Designing a minibinder against a DUF3310 protein

The target is a DUF3310 domain-containing protein from Mycobacteriales, and the sequence used here may be one domain of it.

Target sequence: MTEQVRPDYYRFPSGVEVIDISEWLTGNGAQVVQYVARATRTDGVVKGDPLGDLRKASLLLYREIVRLEREGDDK

The starting minibinder, 78 residues long: SDEERVRRGVEAAKRLLRRQGVPVDPEVVREMRELVRAVLEGRMTADEALDAFDEAFPNHEFPSNLEFALYQALEAAQ

Here is the predicted structure of the unmutated complex.
Amino acid sequence: MTEQVRPDYYRFPSGVEVIDISEWLTGNGAQVVQYVARATRTDGVVKGDPLGDLRKASLLLYREIVRLEREGDDK
Amino acid sequence: SDEERVRRGVEAAKRLLRRQGVPVDPEVVREMRELVRAVLEGRMTADEALDAFDEAFPNHEFPSNLEFALYQALEAAQ
Repeated sequence: MTEQVRPDYYRFPSGVEVIDISEWLTGNGAQVVQYVARATRTDGVVKGDPLGDLRKASLLLYREIVRLEREGDDK
Repeated sequence: SDEERVRRGVEAAKRLLRRQGVPVDPEVVREMRELVRAVLEGRMTADEALDAFDEAFPNHEFPSNLEFALYQALEAAQ
């Protein structure tokens, strides 16, 4: 790949990108990982409103928990 | 051709959304196709296309996944 279109806040110094994990997750899970990955950087790369991102992730994590509880109830 | 590149990009994005269990709405696909074309033709930057995509679907249930789908489409269309 000769051109990079994804923002730096989804790319890490190791060369790994958040999509390498999140593409294998559910819609809710993927969004949690994506928001947390950009909100909690320790390498000085900052985007937007980290607290707002974490609040969104919290709601999406709750939605995924509920989805999984419903699957368990159907057993 | 540019049209083949756009088609390839959009299909890669649809595959990503399907893997994640995110609905692939026809109007989302249509807008993505137009934005990818605009970027490939030099009429928009990737960032401008992302902003336009967000504005087109402000109440979507999976907004971050749509952003990643557009990035996937742009990357695969190259």

The target's site combines an N-terminal loop, bearing Val5, Arg6 and Pro7, with a helical surface. There Tyr10, Ile19 and Tyr35 offer nonpolar packing, Gln31 and Gln34 offer hydrogen bonds, and Glu23 and Arg63 supply charge. The binder meets this site mainly with helix 1, helix 4 and the loop leading into helix 4.

All structures and effects on binding described here are computer predictions, not measurements. Each design is made from and compared with the parent, meaning the best design so far.

1. Problem: How does p.Glu61Asp, in the loop before helix 4, affect the binder? Solution: It is predicted to weaken binding and is set aside. Glu61 forms a salt bridge with target Arg63. Aspartate keeps the charge with less reach, but this design cannot be placed reliably on the target, so the cause is uncertain.

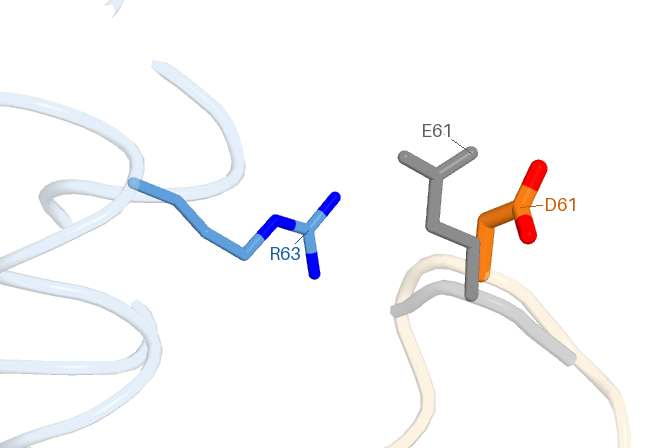
The p.Glu61Asp mutation beside target Arg63, with the old side chain gray, the new one orange and the target blue. Dashes in these pictures mark polar contacts in a single prediction; the text follows the consensus of the predictions, so the two can differ.

2. Problem: What follows from p.Glu75Gln in helix 4? Solution: Predicted affinity is lower, and the parent stays. Glu75 pairs with target Arg6, a salt bridge that neutral glutamine cannot form. The charge probably matters, although the mutant's position on the target is unresolved.

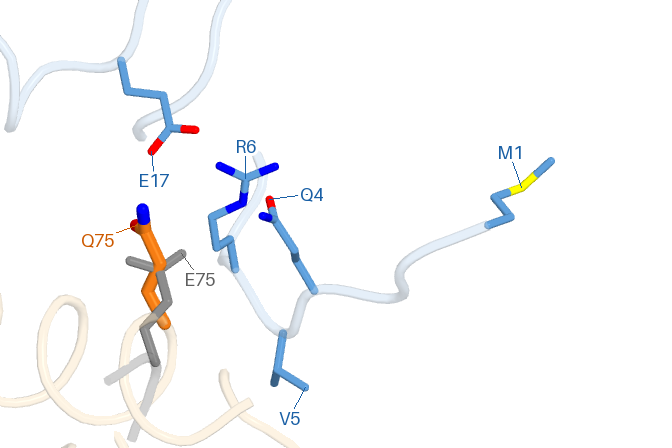
The p.Glu75Gln mutation with target Gln4, Val5, Arg6 and Glu17.

3. Problem: What if p.Glu61Asp comes with p.Phe68Met and p.Tyr71Leu, both in helix 4? Solution: The design ranks better and becomes the parent. Asp61 gives up the salt bridge with target Arg63, while its backbone hydrogen-bonds to Gln31. Met68 keeps the packing against target Tyr10, Ile19 and Gln34 but leaves Val18; Leu71 keeps Arg6 and Pro7 but leaves Val5. Binder Asn65 also loses its bond to target Gln34, and binder Glu75 nears the like-charged target Glu17. Smaller aliphatic side chains may fit well enough to offset these costs, but no single mutation can be credited here.

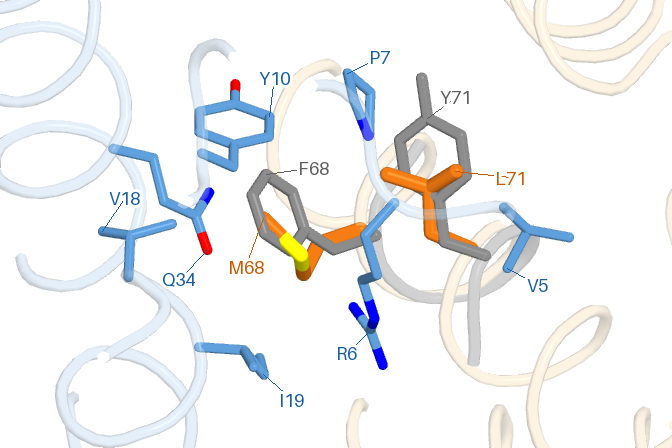
The p.Phe68Met and p.Tyr71Leu mutations among target Arg6, Pro7, Tyr10, Ile19 and Gln34.

4. Problem: Does p.His60Asn, in the loop before helix 4, make a difference? Solution: It is predicted to be helpful and is carried forward. Neither residue holds a lasting contact with the target. Elsewhere, binder Leu71 gains packing against target Tyr10 and binder Gln78 against Glu3, while binder Phe62 loses its packing with Gln31. The benefit appears indirect, perhaps through the loop's shape.

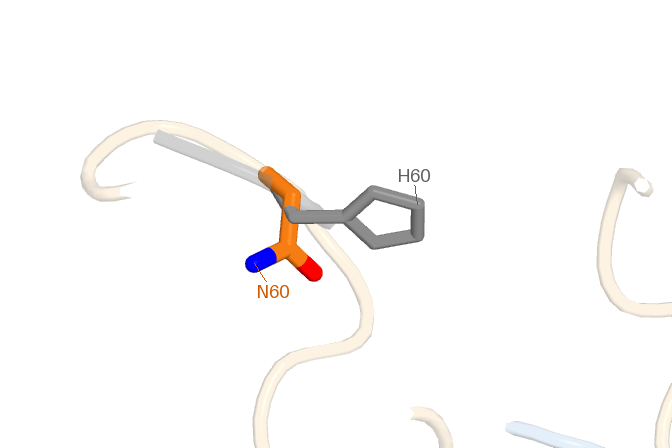
The p.His60Asn mutation, with no target residue near enough to draw.

5. Problem: How does the loop mutation p.Thr45Ser fare? Solution: It is predicted to be harmless but no improvement, so the parent is unchanged. Neither side chain steadily engages the target, which probably explains why losing a methyl group matters little.

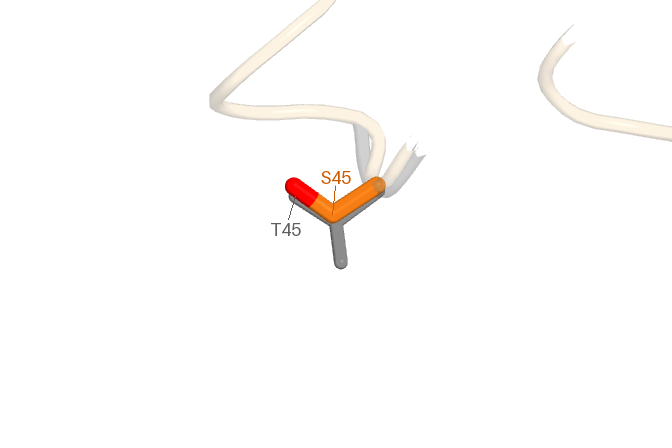
The p.Thr45Ser mutation, with no target residue in drawing range.

6. Problem: What comes of combining p.Arg19Gln in helix 1, p.Leu50Tyr in helix 3 and p.Leu71Tyr? Solution: The design ranks far worse and is dropped. Gln19 replaces a salt bridge to target Glu23 and packing against Trp24 with a bond to the Glu23 backbone. Tyr50 reaches target Val5 and Pro7, where leucine only grazes Tyr9. Tyr71 trades target Tyr10 for Ile19 and a bond to Glu17. Despite further new contacts, binder Leu16, Gln72 and Gln78 lose their respective interactions with target Ile19, Arg6 and Glu3. The larger rings may shift the binder, but the mutations' effects cannot be separated.

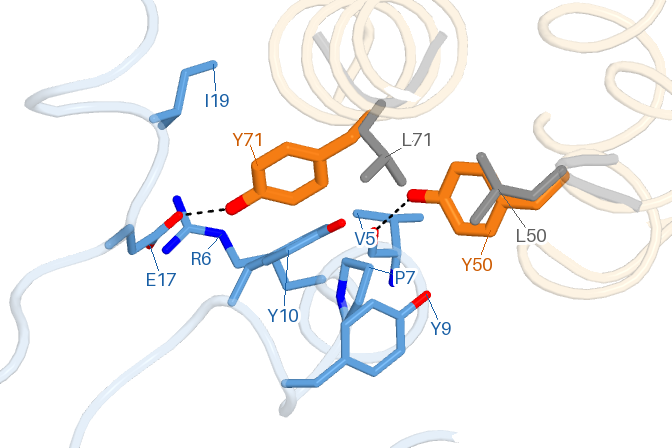
The p.Leu71Tyr and p.Leu50Tyr mutations with target Val5, Pro7, Tyr9, Tyr10, Glu17 and Ile19.

7. Problem: What does p.Ser64Ala do, near the start of helix 4? Solution: Predicted affinity is much lower, so serine stays. Alanine retains the backbone bond to target Gln31 and the packing against Gln31 and Tyr35. However, serine's side-chain hydrogen bond to target Gln34 gives way to one from the backbone, apparently a poor substitute for the hydroxyl.

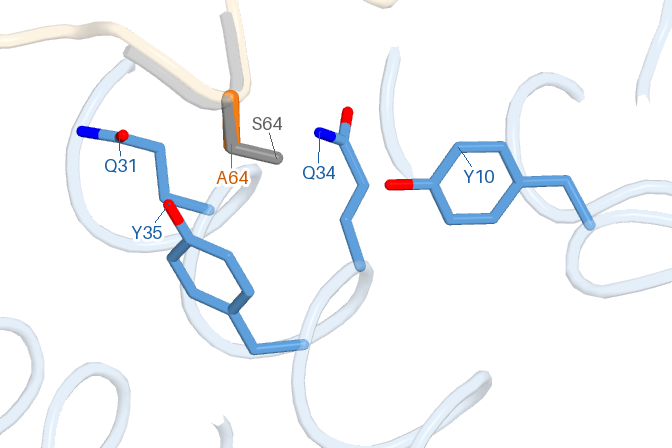
The p.Ser64Ala mutation amid target Tyr10, Gln31, Gln34 and Tyr35.

8. Problem: How does p.Asn65Arg in helix 4 compare with the parent? Solution: This design is expected to be a much weaker binder and is discarded. Asn65 nestles against target Gly27 and Gln31, hydrogen-bonding to the glycine backbone and to Gln31. Long, charged arginine plausibly cannot match that close fit, though no dependable model of the complex shows this.

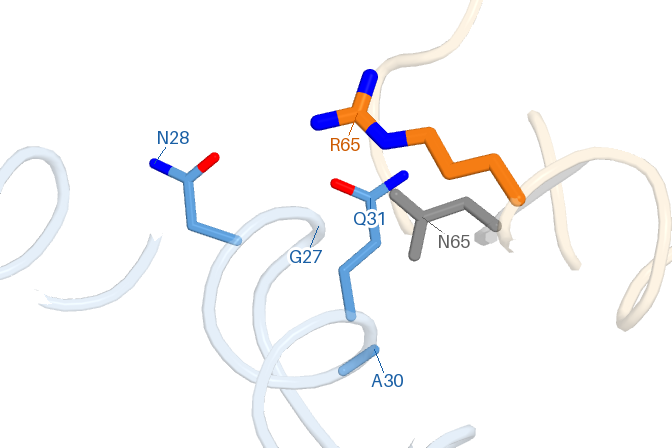
The p.Asn65Arg mutation beside target Gly27, Asn28, Ala30 and Gln31.

9. Problem: What is the joint effect of p.Arg19Val, p.Asp61Lys and p.Leu71Ile? Solution: They are predicted to be harmful, and none is kept. Val19 loses the salt bridge with target Glu23 and the packing against Trp24. Lys61 loses the backbone bonds to target Gln31 and Arg63, whereas Ile71 keeps leucine's partners. The losses at 19 and 61 are plausible causes, seemingly outweighing new contacts such as binder Glu67's bond to target Tyr9.

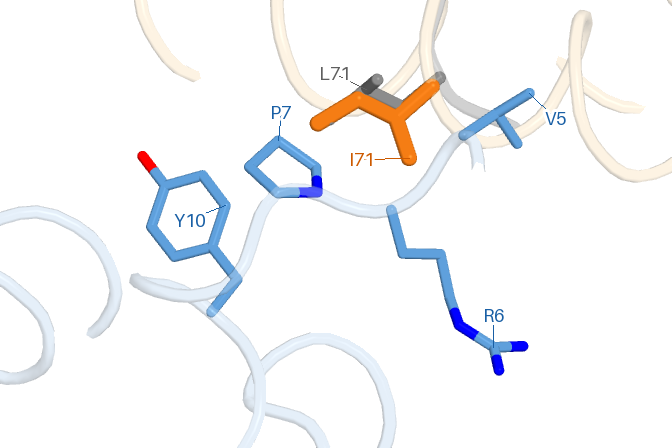
The p.Leu71Ile mutation with target Val5, Arg6, Pro7 and Tyr10.

10. Problem: What happens with p.Leu50Phe in helix 3? Solution: It is predicted to weaken binding greatly, and leucine remains. Leu50 only brushes target Tyr9, and the mutant has no trustworthy placement. The contacts do not explain so large an effect.

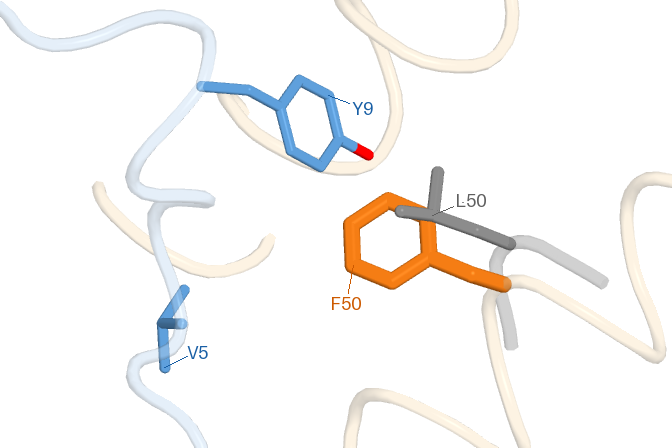
The p.Leu50Phe mutation near target Val5 and Tyr9.

11. Problem: How does p.Leu71Tyr fare alone? Solution: It ranks worse, leaving the parent in place. Both residues lie against target Arg6 and Pro7, but tyrosine exchanges Tyr10 for Val5, and binder Gln78 loses its packing with target Glu3. This reversal suggests that compact leucine suits the target's loop better and may have contributed to design 3.

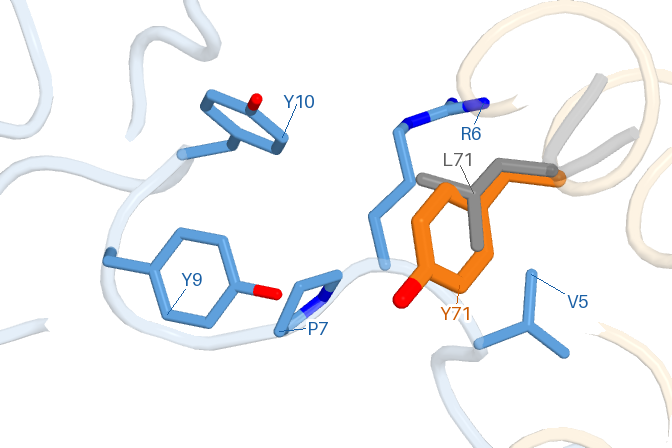
The p.Leu71Tyr mutation with target Val5, Arg6, Pro7, Tyr9 and Tyr10.

12. Problem: What results from p.Leu50Phe, p.Asp61Ala and the helix 4 mutation p.Leu74Arg? Solution: Predicted affinity is far lower, and all are rejected. In the parent, Leu50 skims target Tyr9, the Asp61 backbone bonds to target Gln31 and Arg63, and Leu74 rests on target Val5. The new contacts cannot be modelled with confidence. Arginine seems a poor partner for valine, but p.Leu50Phe could account for the result by itself.

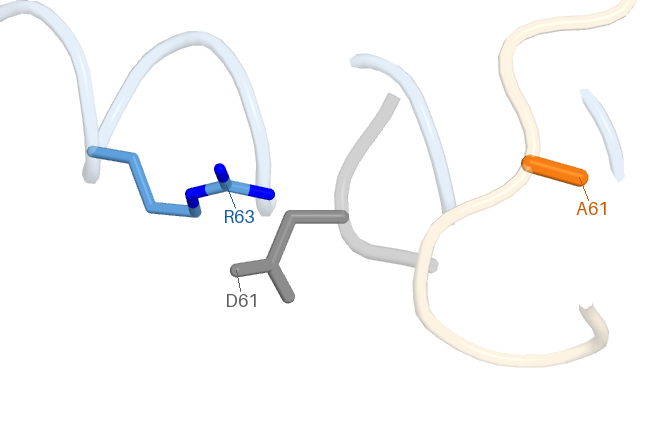
The p.Asp61Ala mutation, overlaid on the parent's pose, beside target Arg63.

13. Problem: Where does a design with the loop mutation p.Asp25Glu, plus p.Ser64Ala and p.Met68Gln, stand? Solution: It ranks far worse and is not kept. Position 25 has no stable target contact either way. Gln68 still meets target Ile19 and Gln34 but trades Tyr10 packing for a bond to Arg6, while binder Glu67 bonds to Tyr10. Ala64 again lacks the hydroxyl bond to target Gln34. That mutation alone could explain the drop, leaving glutamine's effect unknown.

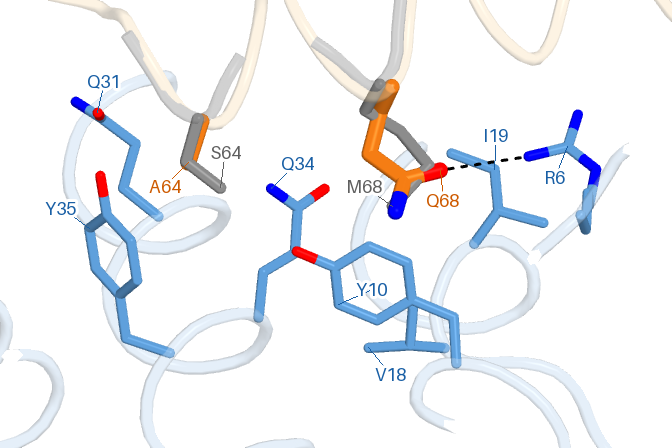
The p.Met68Gln and p.Ser64Ala mutations among target Arg6, Tyr10, Ile19, Gln31, Gln34 and Tyr35.

14. Problem: What is the effect of p.Ser64Asp? Solution: It is predicted to be very harmful, so the parent stands. The mutant yields no reliable complex. Unlike serine's hydroxyl, a carboxylate cannot donate a hydrogen bond, and burying its charge among target Gln31, Gln34 and Tyr35 is probably costly.

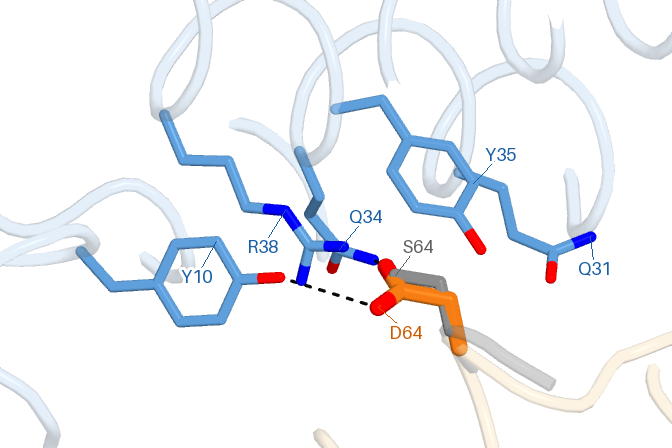
The p.Ser64Asp mutation with target Tyr10, Gln31, Gln34, Tyr35 and Arg38.

15. Problem: What about p.Ser64Val? Solution: A much weaker binder is expected, and serine is retained. The bound arrangement is again uncertain. Valine has no hydroxyl for target Gln34, and its branched side chain may crowd Gln31 and Tyr35.

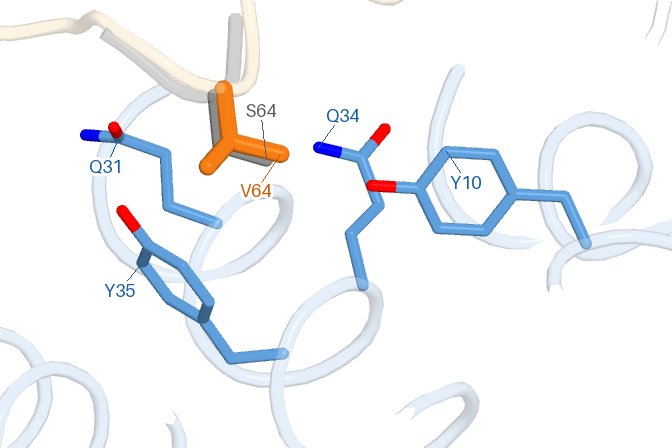
The p.Ser64Val mutation beside target Tyr10, Gln31, Gln34 and Tyr35.

16. Problem: What does p.Pro63Gln do at the start of helix 4? Solution: It is predicted to strengthen binding greatly, giving a new parent. Pro63 makes only glancing contact with target Gln31 and Tyr35, whereas the Gln63 backbone hydrogen-bonds to Gln31. Binder Phe62 loses its packing against target Gly27. Proline lacks a backbone NH and restricts the chain, so removing it may matter more than adding glutamine's side chain.

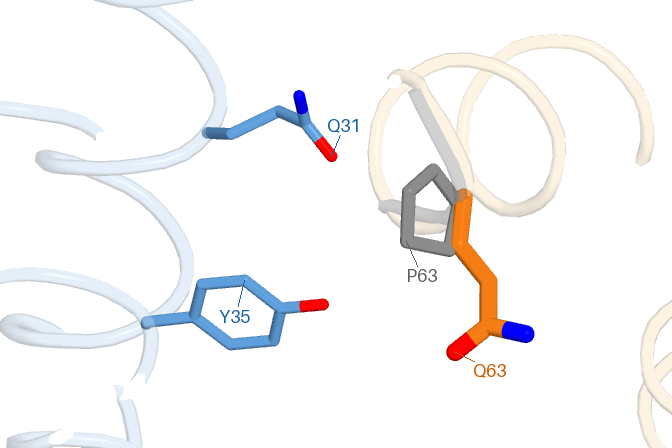
The p.Pro63Gln mutation next to target Gln31 and Tyr35.

17. Problem: How do the loop mutations p.Asp61Glu and p.Phe62Tyr fare with p.Ser64Gly? Solution: Predicted affinity is lower, and the parent is kept. Glu61 swaps a backbone bond to target Arg63 for a salt bridge, and position 62 remains marginal. Gly64 makes backbone bonds to target Gln31, Gln34 and Tyr35 but lacks serine's packing and hydroxyl. Binder Gln63 also loses its bond to target Gln31. These losses may outweigh gains such as binder Asp47's bond to target Tyr9, though no mutation is isolated.

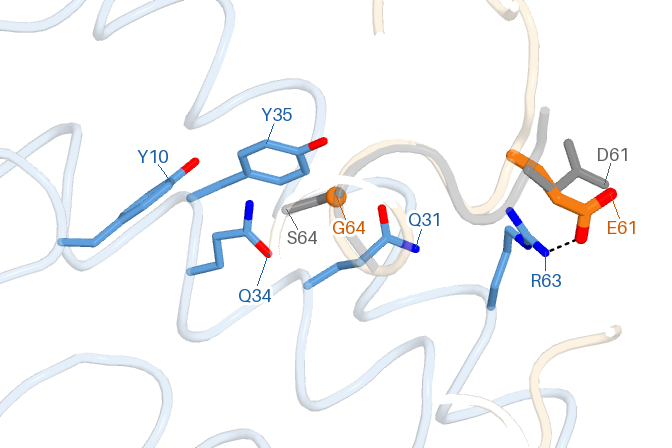
The p.Ser64Gly and p.Asp61Glu mutations with target Tyr10, Gln31, Gln34, Tyr35 and Arg63.

18. Problem: How does the binder respond to p.Gln20Pro in helix 1? Solution: The design ranks far worse and is set aside. Gln20 bonds through its side chain to the backbone of target Ser22, and through its backbone to that of Gly27. Pro20 keeps neither bond and may distort the helix. Binder Asn65 also rearranges, losing its packing against target Gly27 and its side-chain bond to Gln31 while gaining one to Gln34.

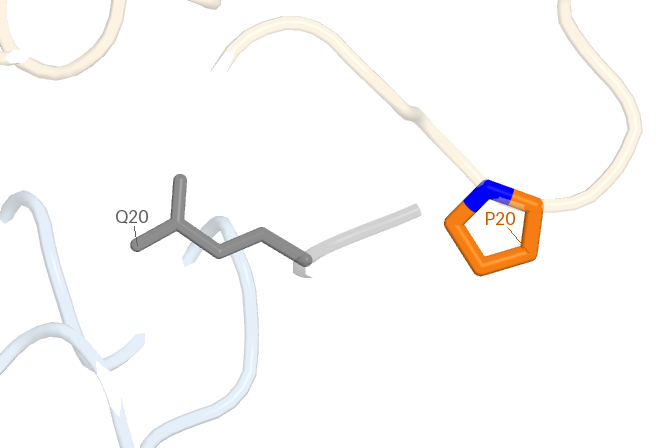
The p.Gln20Pro mutation, with the parent overlaid on the new pose and no target residue near enough to draw.

Design 16 is the best overall. It carries p.His60Asn, p.Glu61Asp, p.Pro63Gln, p.Phe68Met and p.Tyr71Leu, ranks far better than the start, and has a confidently predicted interface.

Its sequence: SDEERVRRGVEAAKRLLRRQGVPVDPEVVREMRELVRAVLEGRMTADEALDAFDEAFPNNDFQSNLEMALLQALEAAQ

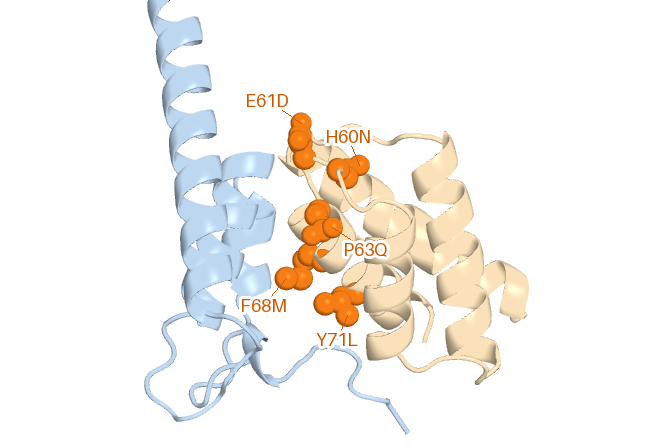
The whole final complex, with the target pale blue, the binder pale orange and side chains that differ from the start as orange spheres.

The predictions favor a binder that fits closely around target Gly27, Gln31 and Gln34, using small polar side chains and backbone hydrogen bonds. That means serine at binder position 64, asparagine at 65 and glutamine rather than proline at 63. Asn60 seems to help indirectly, while Asp61 is supported only in combination with other mutations.

Farther along helix 4, the favored design puts nonaromatic hydrophobic residues against the target: Met68 on Tyr10 and Ile19, Leu71 on Pro7 and Leu74 on Val5. Of these, only position 71 is tested alone. Polar Gln72 and acidic Glu75 engage target Arg6. In helix 1, Gln20 holds the target's backbone, Leu16 lies against target Ile19 and Glu23, and Arg19 against Trp24, although the case for arginine rests on combined mutations.

The predictions disfavor replacing binder Ser64, removing the charge at 75, or introducing arginine at 65, proline at 20, tyrosine at 71 or an aromatic ring at 50. New contacts elsewhere do not reliably make up for disturbing these positions.